# Editing a nanobody against 5-hydroxyisourate hydrolase

The starting design was a 112-residue nanobody (VHH), modelled with its CDR loops against the strands and adjoining loops of 5-hydroxyisourate hydrolase.

Target: MSTLSTHVLDAVSGNPATGMRVEVQSRSQTGADPQTVGSGTTNDDGRVAELVPEGLAPGDYRIVFATGEWFAAQGVTGFYPEVAITFTVDEERHYHVPVLLSPFAFSTYRGS

Starting design: EVQLVESGGGLVQAGGSLRLSCVASGINSHLYALAWYRQPPGNERDWVATIWLDLTFYADSVKGRFTVSRDNAKNTLYLQMNSLEPEDTATYYCWDWDRGIWGQGTLVTVSS

Co-folded model of the target and the binder:
Amino acid sequence: MSTLSTHVLDAVSGNPATGMRVEVQSRSQTGADPQTVGSGTTNDDGRVAELVPEGLAPGDYRIVFATGEWFAAQGVTGFYPEVAITFTVDEERHYHVPVLLSPFAFSTYRGS
Amino acid sequence: EVQLVESGGGLVQAGGSLRLSCVASGINSHLYALAWYRQPPGNERDWVATIWLDLTFYADSVKGRFTVSRDNAKNTLYLQMNSLEPEDTATYYCWDWDRGIWGQGTLVTVSS
Repeated sequence: MSTLSTHVLDAVSGNPATGMRVEVQSRSQTGADPQTVGSGTTNDDGRVAELVPEGLAPGDYRIVFATGEWFAAQGVTGFYPEVAITFTVDEERHYHVPVLLSPFAFSTYRGS
Repeated sequence: EVQLVESGGGLVQAGGSLRLSCVASGINSHLYALAWYRQPPGNERDWVATIWLDLTFYADSVKGRFTVSRDNAKNTLYLQMNSLEPEDTATYYCWDWDRGIWGQGTLVTVSS
């Protein structure tokens, strides 16, 4: 079983994005609605160290960041109600899917 | 295991320059997102600069005076500090965003 972490960096302030809700969803083979397999809230370091405590089997997953409500809590107008990233788990390893977030842009990469 | 070791700190007169280094050892994967923080005497740790892939970000207090860079061949993060002011006196720490680890710090003292 694989493991998954994230962190969110606020590109405007250079600080961690604290208190952001994050959800991980699996994709059904039959194309049914996605199922939540884990969730968390970013801590004071902007991290969720273990998003799926039971582990990830091989497959496609979607990590969803609640950016809209986070922007609203900051009093900031942002373009993204949410940021959703689909990725493939095809090896047994730790996966890290972080986000650099601005009000009108974001970037991500596969970390370790 | 990955460890971060800072060096290059010391005593310098106001208006002077220093270059700090942060060497990462025990690396089995890439160093994508790294940062410099500093802790002034008796104060909390403040963000200084971040490098995210090839993008750089700076705190307003150091913008135009400090430059962050990375040498991938040497697994080393640098902080070039110019036009130093007494308010820059602090212990400077290297931070790995992906792994959530700190270095031990290097002391910079700027005398008037």

Numbering runs sequentially along each chain, without an antibody scheme. The binder's W52, in CDR2, lay across target H7, L9, P98, V99, L100 and Y109. In CDR3, W97 and D98 offered backbone hydrogen bonds to target R47, while CDR1 reached the target's C-terminal tail.

All structures and outcomes here were computed, not measured. Each step edited the parent sequence, meaning the best design so far, and only improvements were carried forward.

## W52I and F57Y

Binder W52 hydrogen-bonded to target S107 besides its broad packing, and F57 rested on target L100. Our calculations indicated that W52I with F57Y strongly disfavored complex formation. No reliable pose emerged. Isoleucine lacks the indole's flat face and hydrogen-bond donor, a plausible cause, but this step could not separate the edits.

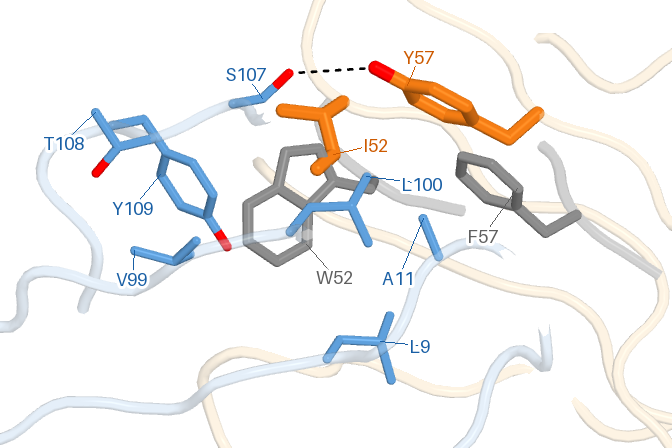
W52I and F57Y near target L9, L100, S107 and Y109, with old side chains gray, new ones orange and target residues blue. The close-ups each come from a single predicted structure, whose polar contacts are dashed; some don't hold up in repeat predictions, and the text doesn't count them.

## Y32E

In CDR1, binder Y32 lay against target Y109 and G111. The Y32E form was predicted to perform on a par with the parent sequence. Glutamate kept only the Y109 contact, suggesting that the ring added little.

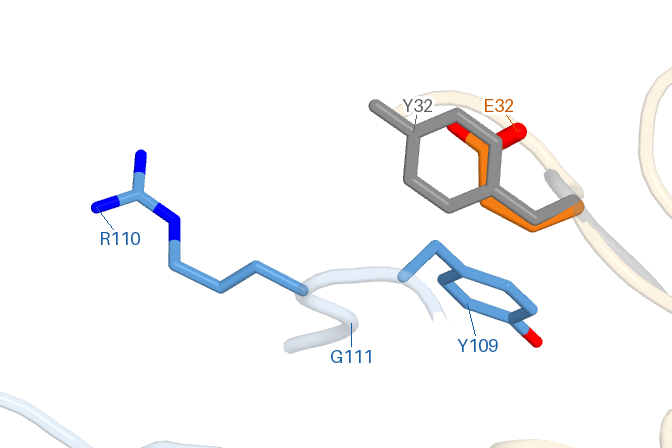
Y32E beside target Y109, R110 and G111.

## D98M

Binder D98 packed against target H96 and Y109 and hydrogen-bonded to Y109, alongside its backbone bond to R47. For D98M, predicted binding was down. The variant could not be placed confidently. A longer, nonpolar side chain probably suited this polar site poorly.

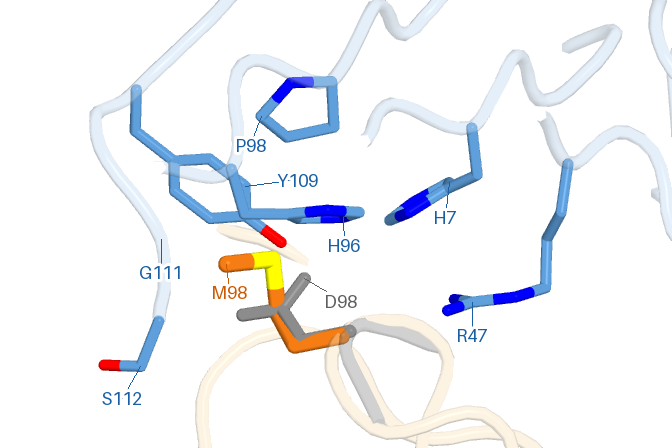
D98M, laid onto the earlier pose, near target R47, H96 and Y109.

## W95N

Binder W95, in CDR3, only grazed target D45. The W95N variant was expected to bind about as tightly as the parent sequence. Asparagine made no lasting target contact, so the tryptophan had apparently contributed little here.

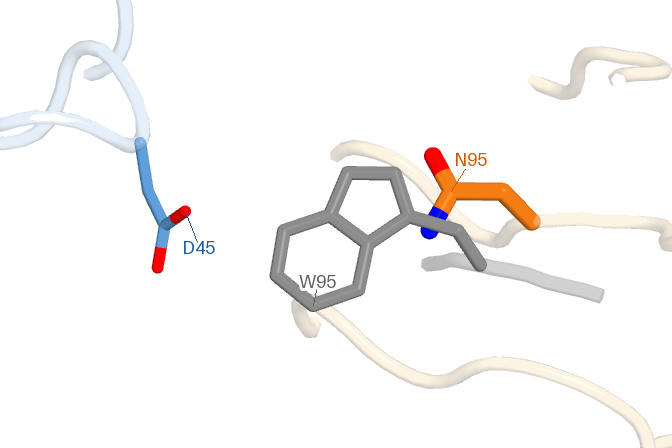
W95N beside target D45.

## D98P

Proline replaced the binder aspartate that met target R47, H96 and Y109. Our calculations indicated that D98P disfavored complex formation. The binder took a different pose, with the proline touching only target Y109. Proline removes both the carboxylate and the backbone NH, and either loss could have unseated the loop.

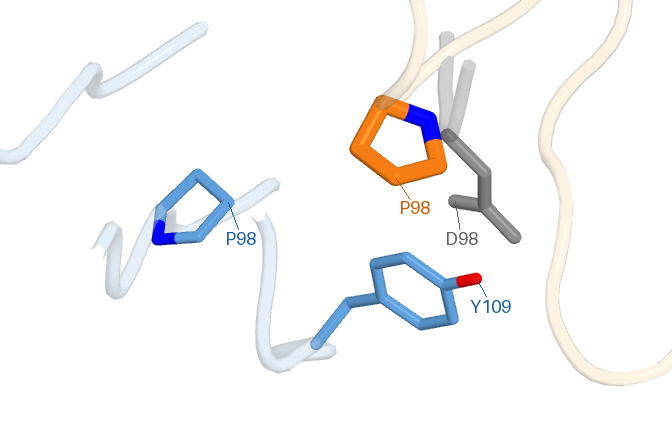
D98P near target P98 and Y109, with the old binder laid onto the new pose.

## D98S

D98S put a small hydroxyl side chain where the binder's aspartate had bonded to target Y109. This form was predicted to perform worse than the parent sequence. Its placement was uncertain, and being small and polar was apparently not enough.

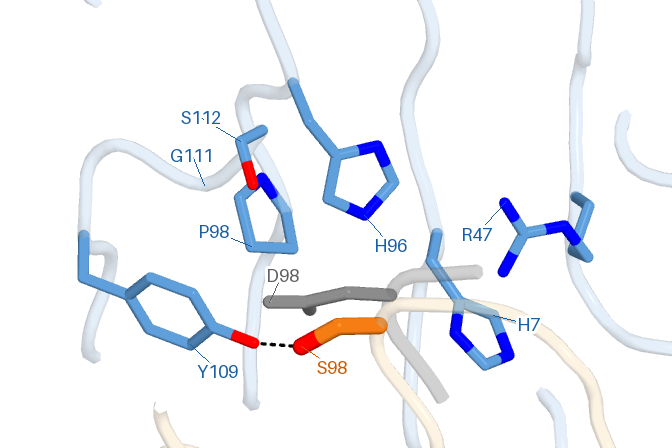
D98S near target R47, H96 and Y109.

## L55N

Binder L55, in CDR2, just brushed target L100. For L55N, predicted binding was flat. Asparagine had no persistent target contact, as might be expected at the rim of an interface.

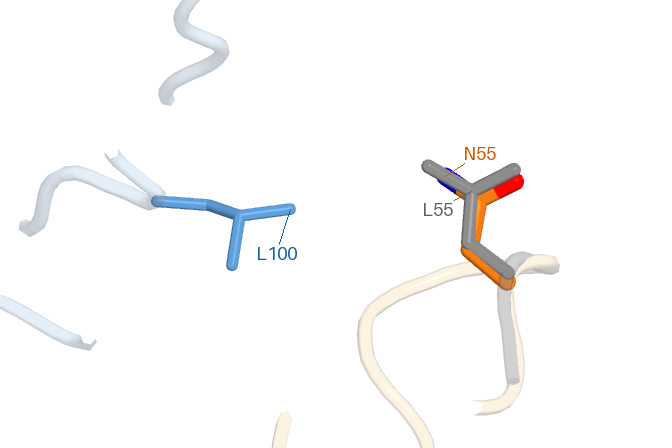
L55N beside target L100.

## F57V

F57V shrank the binder side chain resting on target L100. The variant was expected to bind about as tightly as the parent sequence. Valine left L100 and only skimmed target A11, so the phenyl ring's packing seemed dispensable.

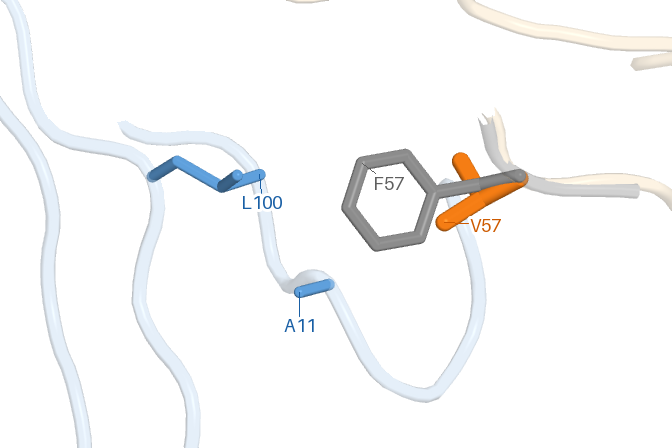
F57V near target A11 and L100.

## A33I and D98S

Binder A33, in CDR1, lightly touched target Y109, to which D98 hydrogen-bonded. Our calculations indicated that A33I with D98S strongly disfavored complex formation. No dependable pose was found. D98S alone had cost less, suggesting that isoleucine added a penalty, perhaps by crowding Y109.

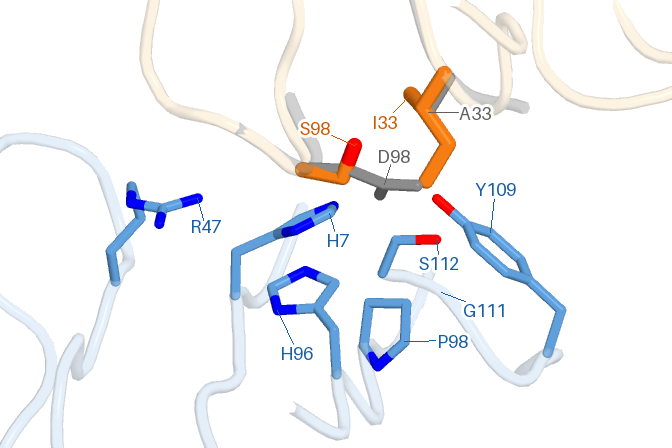
A33I and D98S, laid onto the earlier pose, near target H7, R47, H96 and Y109.

## F57Y

F57Y added a hydroxyl to the binder ring on target L100. This form was predicted to perform on a par with the parent sequence. Tyrosine kept L100 and also reached target A11. Its tolerance here pointed to W52I as the likely source of the loss in the first step.

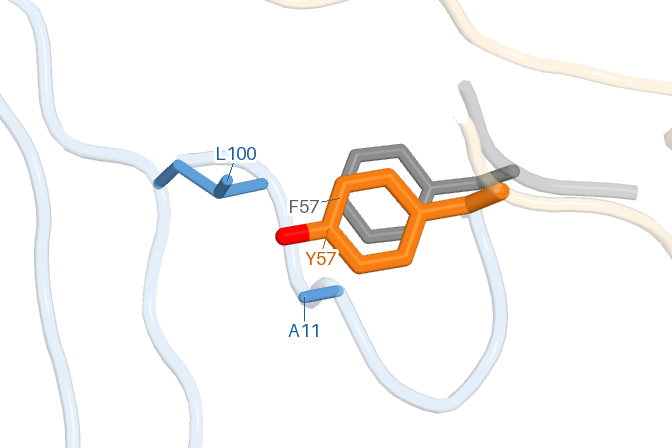
F57Y near target A11 and L100.

## F57S and D98R

F57S removed the binder's ring from target L100, and D98R reversed the charge near target R47, H96 and Y109. Predicted binding for the pair was sharply down. The model settled on no trustworthy pose. Repulsion from target R47 was a plausible cause, although neither edit was tried alone.

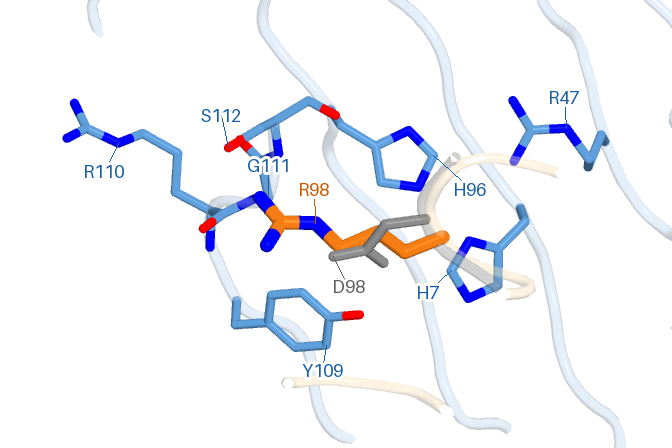
D98R, laid onto the earlier pose, near target R47, H96, Y109 and R110.

## D98T

D98T placed a branched, hydroxyl-bearing side chain where the binder's aspartate met target H96 and Y109. The variant was expected to bind less tightly than the parent sequence. Threonine preserved the hydrogen bonds to target R47 and Y109 and the packing on H96. However, it no longer packed on Y109, and binder S29 lost its bond to target S112. Hydrogen bonding alone apparently could not replace aspartate's charge and shape.

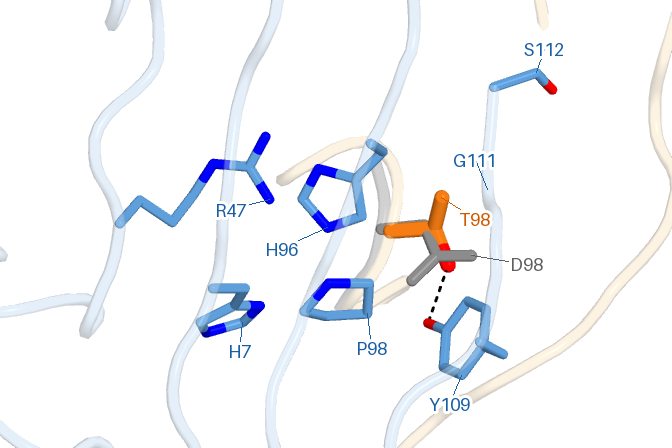
D98T near target R47, H96, Y109 and S112.

## D98H

D98H exchanged the binder's carboxylate beside target H96 and Y109 for an imidazole. Our calculations indicated that it strongly disfavored complex formation. No confident placement resulted. Like every replacement here, histidine lacked the negative charge, and its rigid bulk may have compounded the loss. The starting design remained the parent sequence.

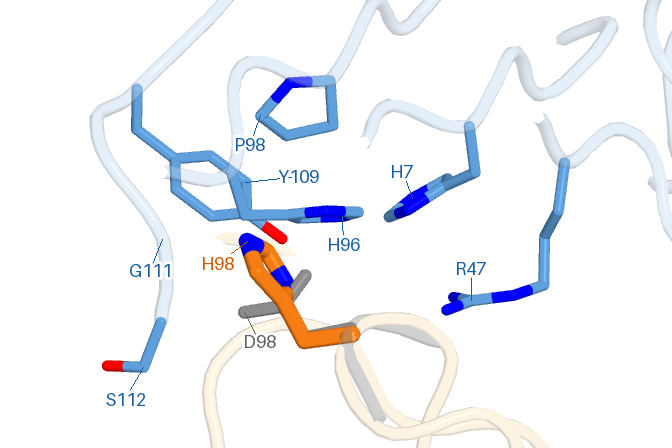
D98H, laid onto the earlier pose, near target R47, H96 and Y109.

## A33S

A33S added a hydroxyl to the binder alanine that lightly touched target Y109. This form was predicted to perform better than the parent sequence, and it became the new parent. Serine packed more fully against Y109. The site probably had room for a small polar addition, though perhaps not for isoleucine.

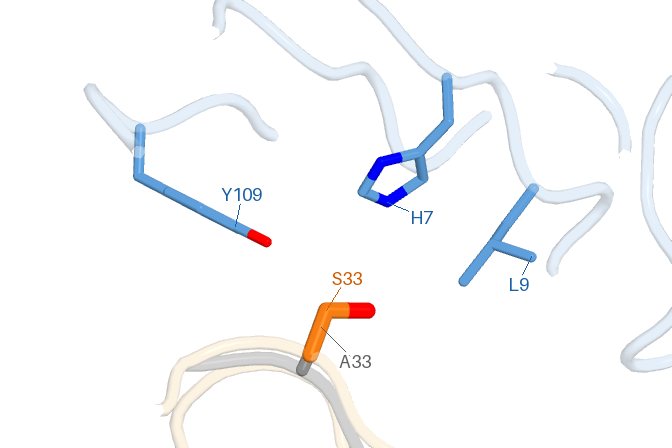
A33S near target H7, L9 and Y109.

## N28D and W97Y

Binder N28, in CDR1, had no steady partner. W97 packed on target H7, L9 and P16, with backbone bonds to H7 and R47. For N28D with W97Y, predicted binding was up, and both edits were kept.

The new aspartate just reached target S112. Tyrosine retained the packing on target H7 and L9 and the bond to R47, but gave up P16 and the bond to H7. Binder S33 stopped packing on target Y109, and framework W47 traded target S13 for N15. These contacts did not readily explain the gain, and neither edit could be credited alone.

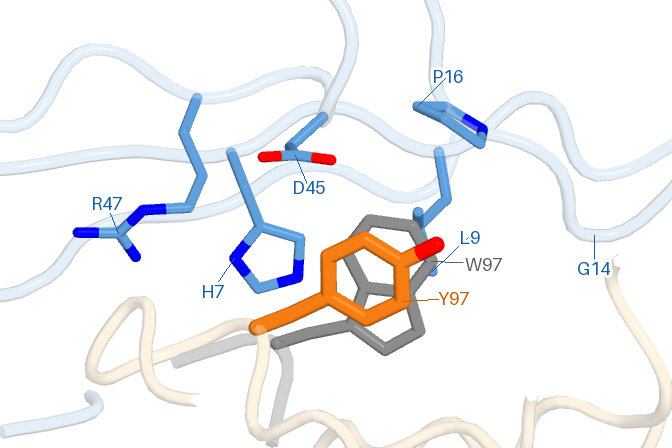
W97Y near target H7, L9, P16 and R47.

## F57W

In the new parent sequence, binder F57 lay against target A11, S13, G14 and L100. The F57W variant was expected to bind more tightly, and it was carried forward. Tryptophan kept that packing and hydrogen-bonded to the backbone of target A11, while binder W47 lost target N15. The indole NH probably supplied a bond that valine and tyrosine had not made, although those were tried on an earlier parent.

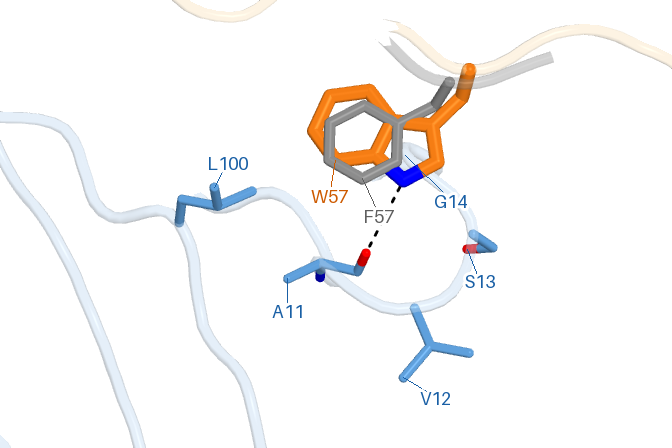
F57W beside target A11, S13, G14 and L100.

## Y97L

Binder Y97 packed on target H7 and L9, with a backbone bond to R47. Our calculations indicated that Y97L disfavored complex formation, so tyrosine stayed. Leucine retained those contacts, and binder D28 gained a hydrogen bond to target S112. Binder S33, which by now bonded to target H7, switched to Y109. An aromatic ring may have fitted H7 and L9 better, though the contacts left the cause unclear.

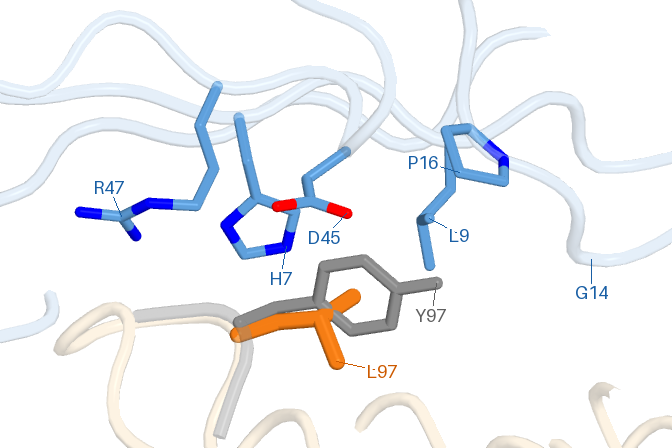
Y97L near target H7, L9 and R47.

## The final design

The best design carried N28D, A33S, F57W and W97Y. It was predicted to bind far better than the starting design, with a confidently modelled interface.

Final design: EVQLVESGGGLVQAGGSLRLSCVASGIDSHLYSLAWYRQPPGNERDWVATIWLDLTWYADSVKGRFTVSRDNAKNTLYLQMNSLEPEDTATYYCWDYDRGIWGQGTLVTVSS

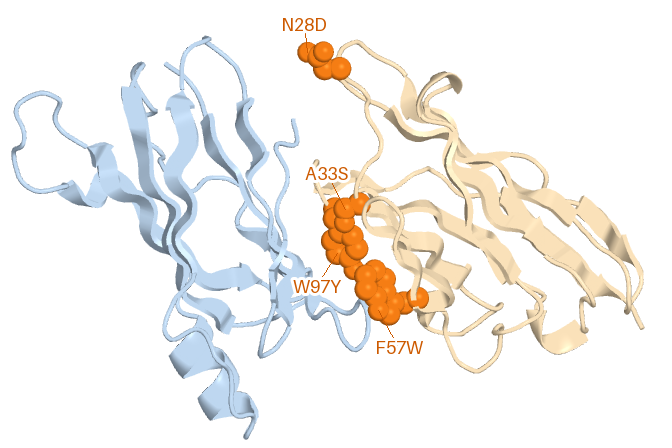
The final complex, with the target pale blue, the binder pale orange and side chains that differ from the start as orange spheres.

## What this target wants from a binder

The predictions favored tryptophan at binder position 52, spanning the largely hydrophobic patch around target L9, P98, V99 and L100 and bonding to S107. They favored aspartate at binder position 98, beside target R47, H96 and Y109, and an aromatic ring at 97, over target H7 and L9.

Around that core, they preferred a small hydroxyl at binder position 33, within reach of target H7, and tryptophan at 57, bonding to the target's A11 backbone. Binder D28 ended with a backbone bond to target S112, but its own contribution was never isolated. Binder positions 32, 55 and 95 each tolerated a polar replacement in the starting design.

The predictions argued against replacing binder D98, even conservatively, and against leucine at 97. Shrinking W52 or putting bulk at 33 also looked unfavorable, though both conclusions rested on paired edits.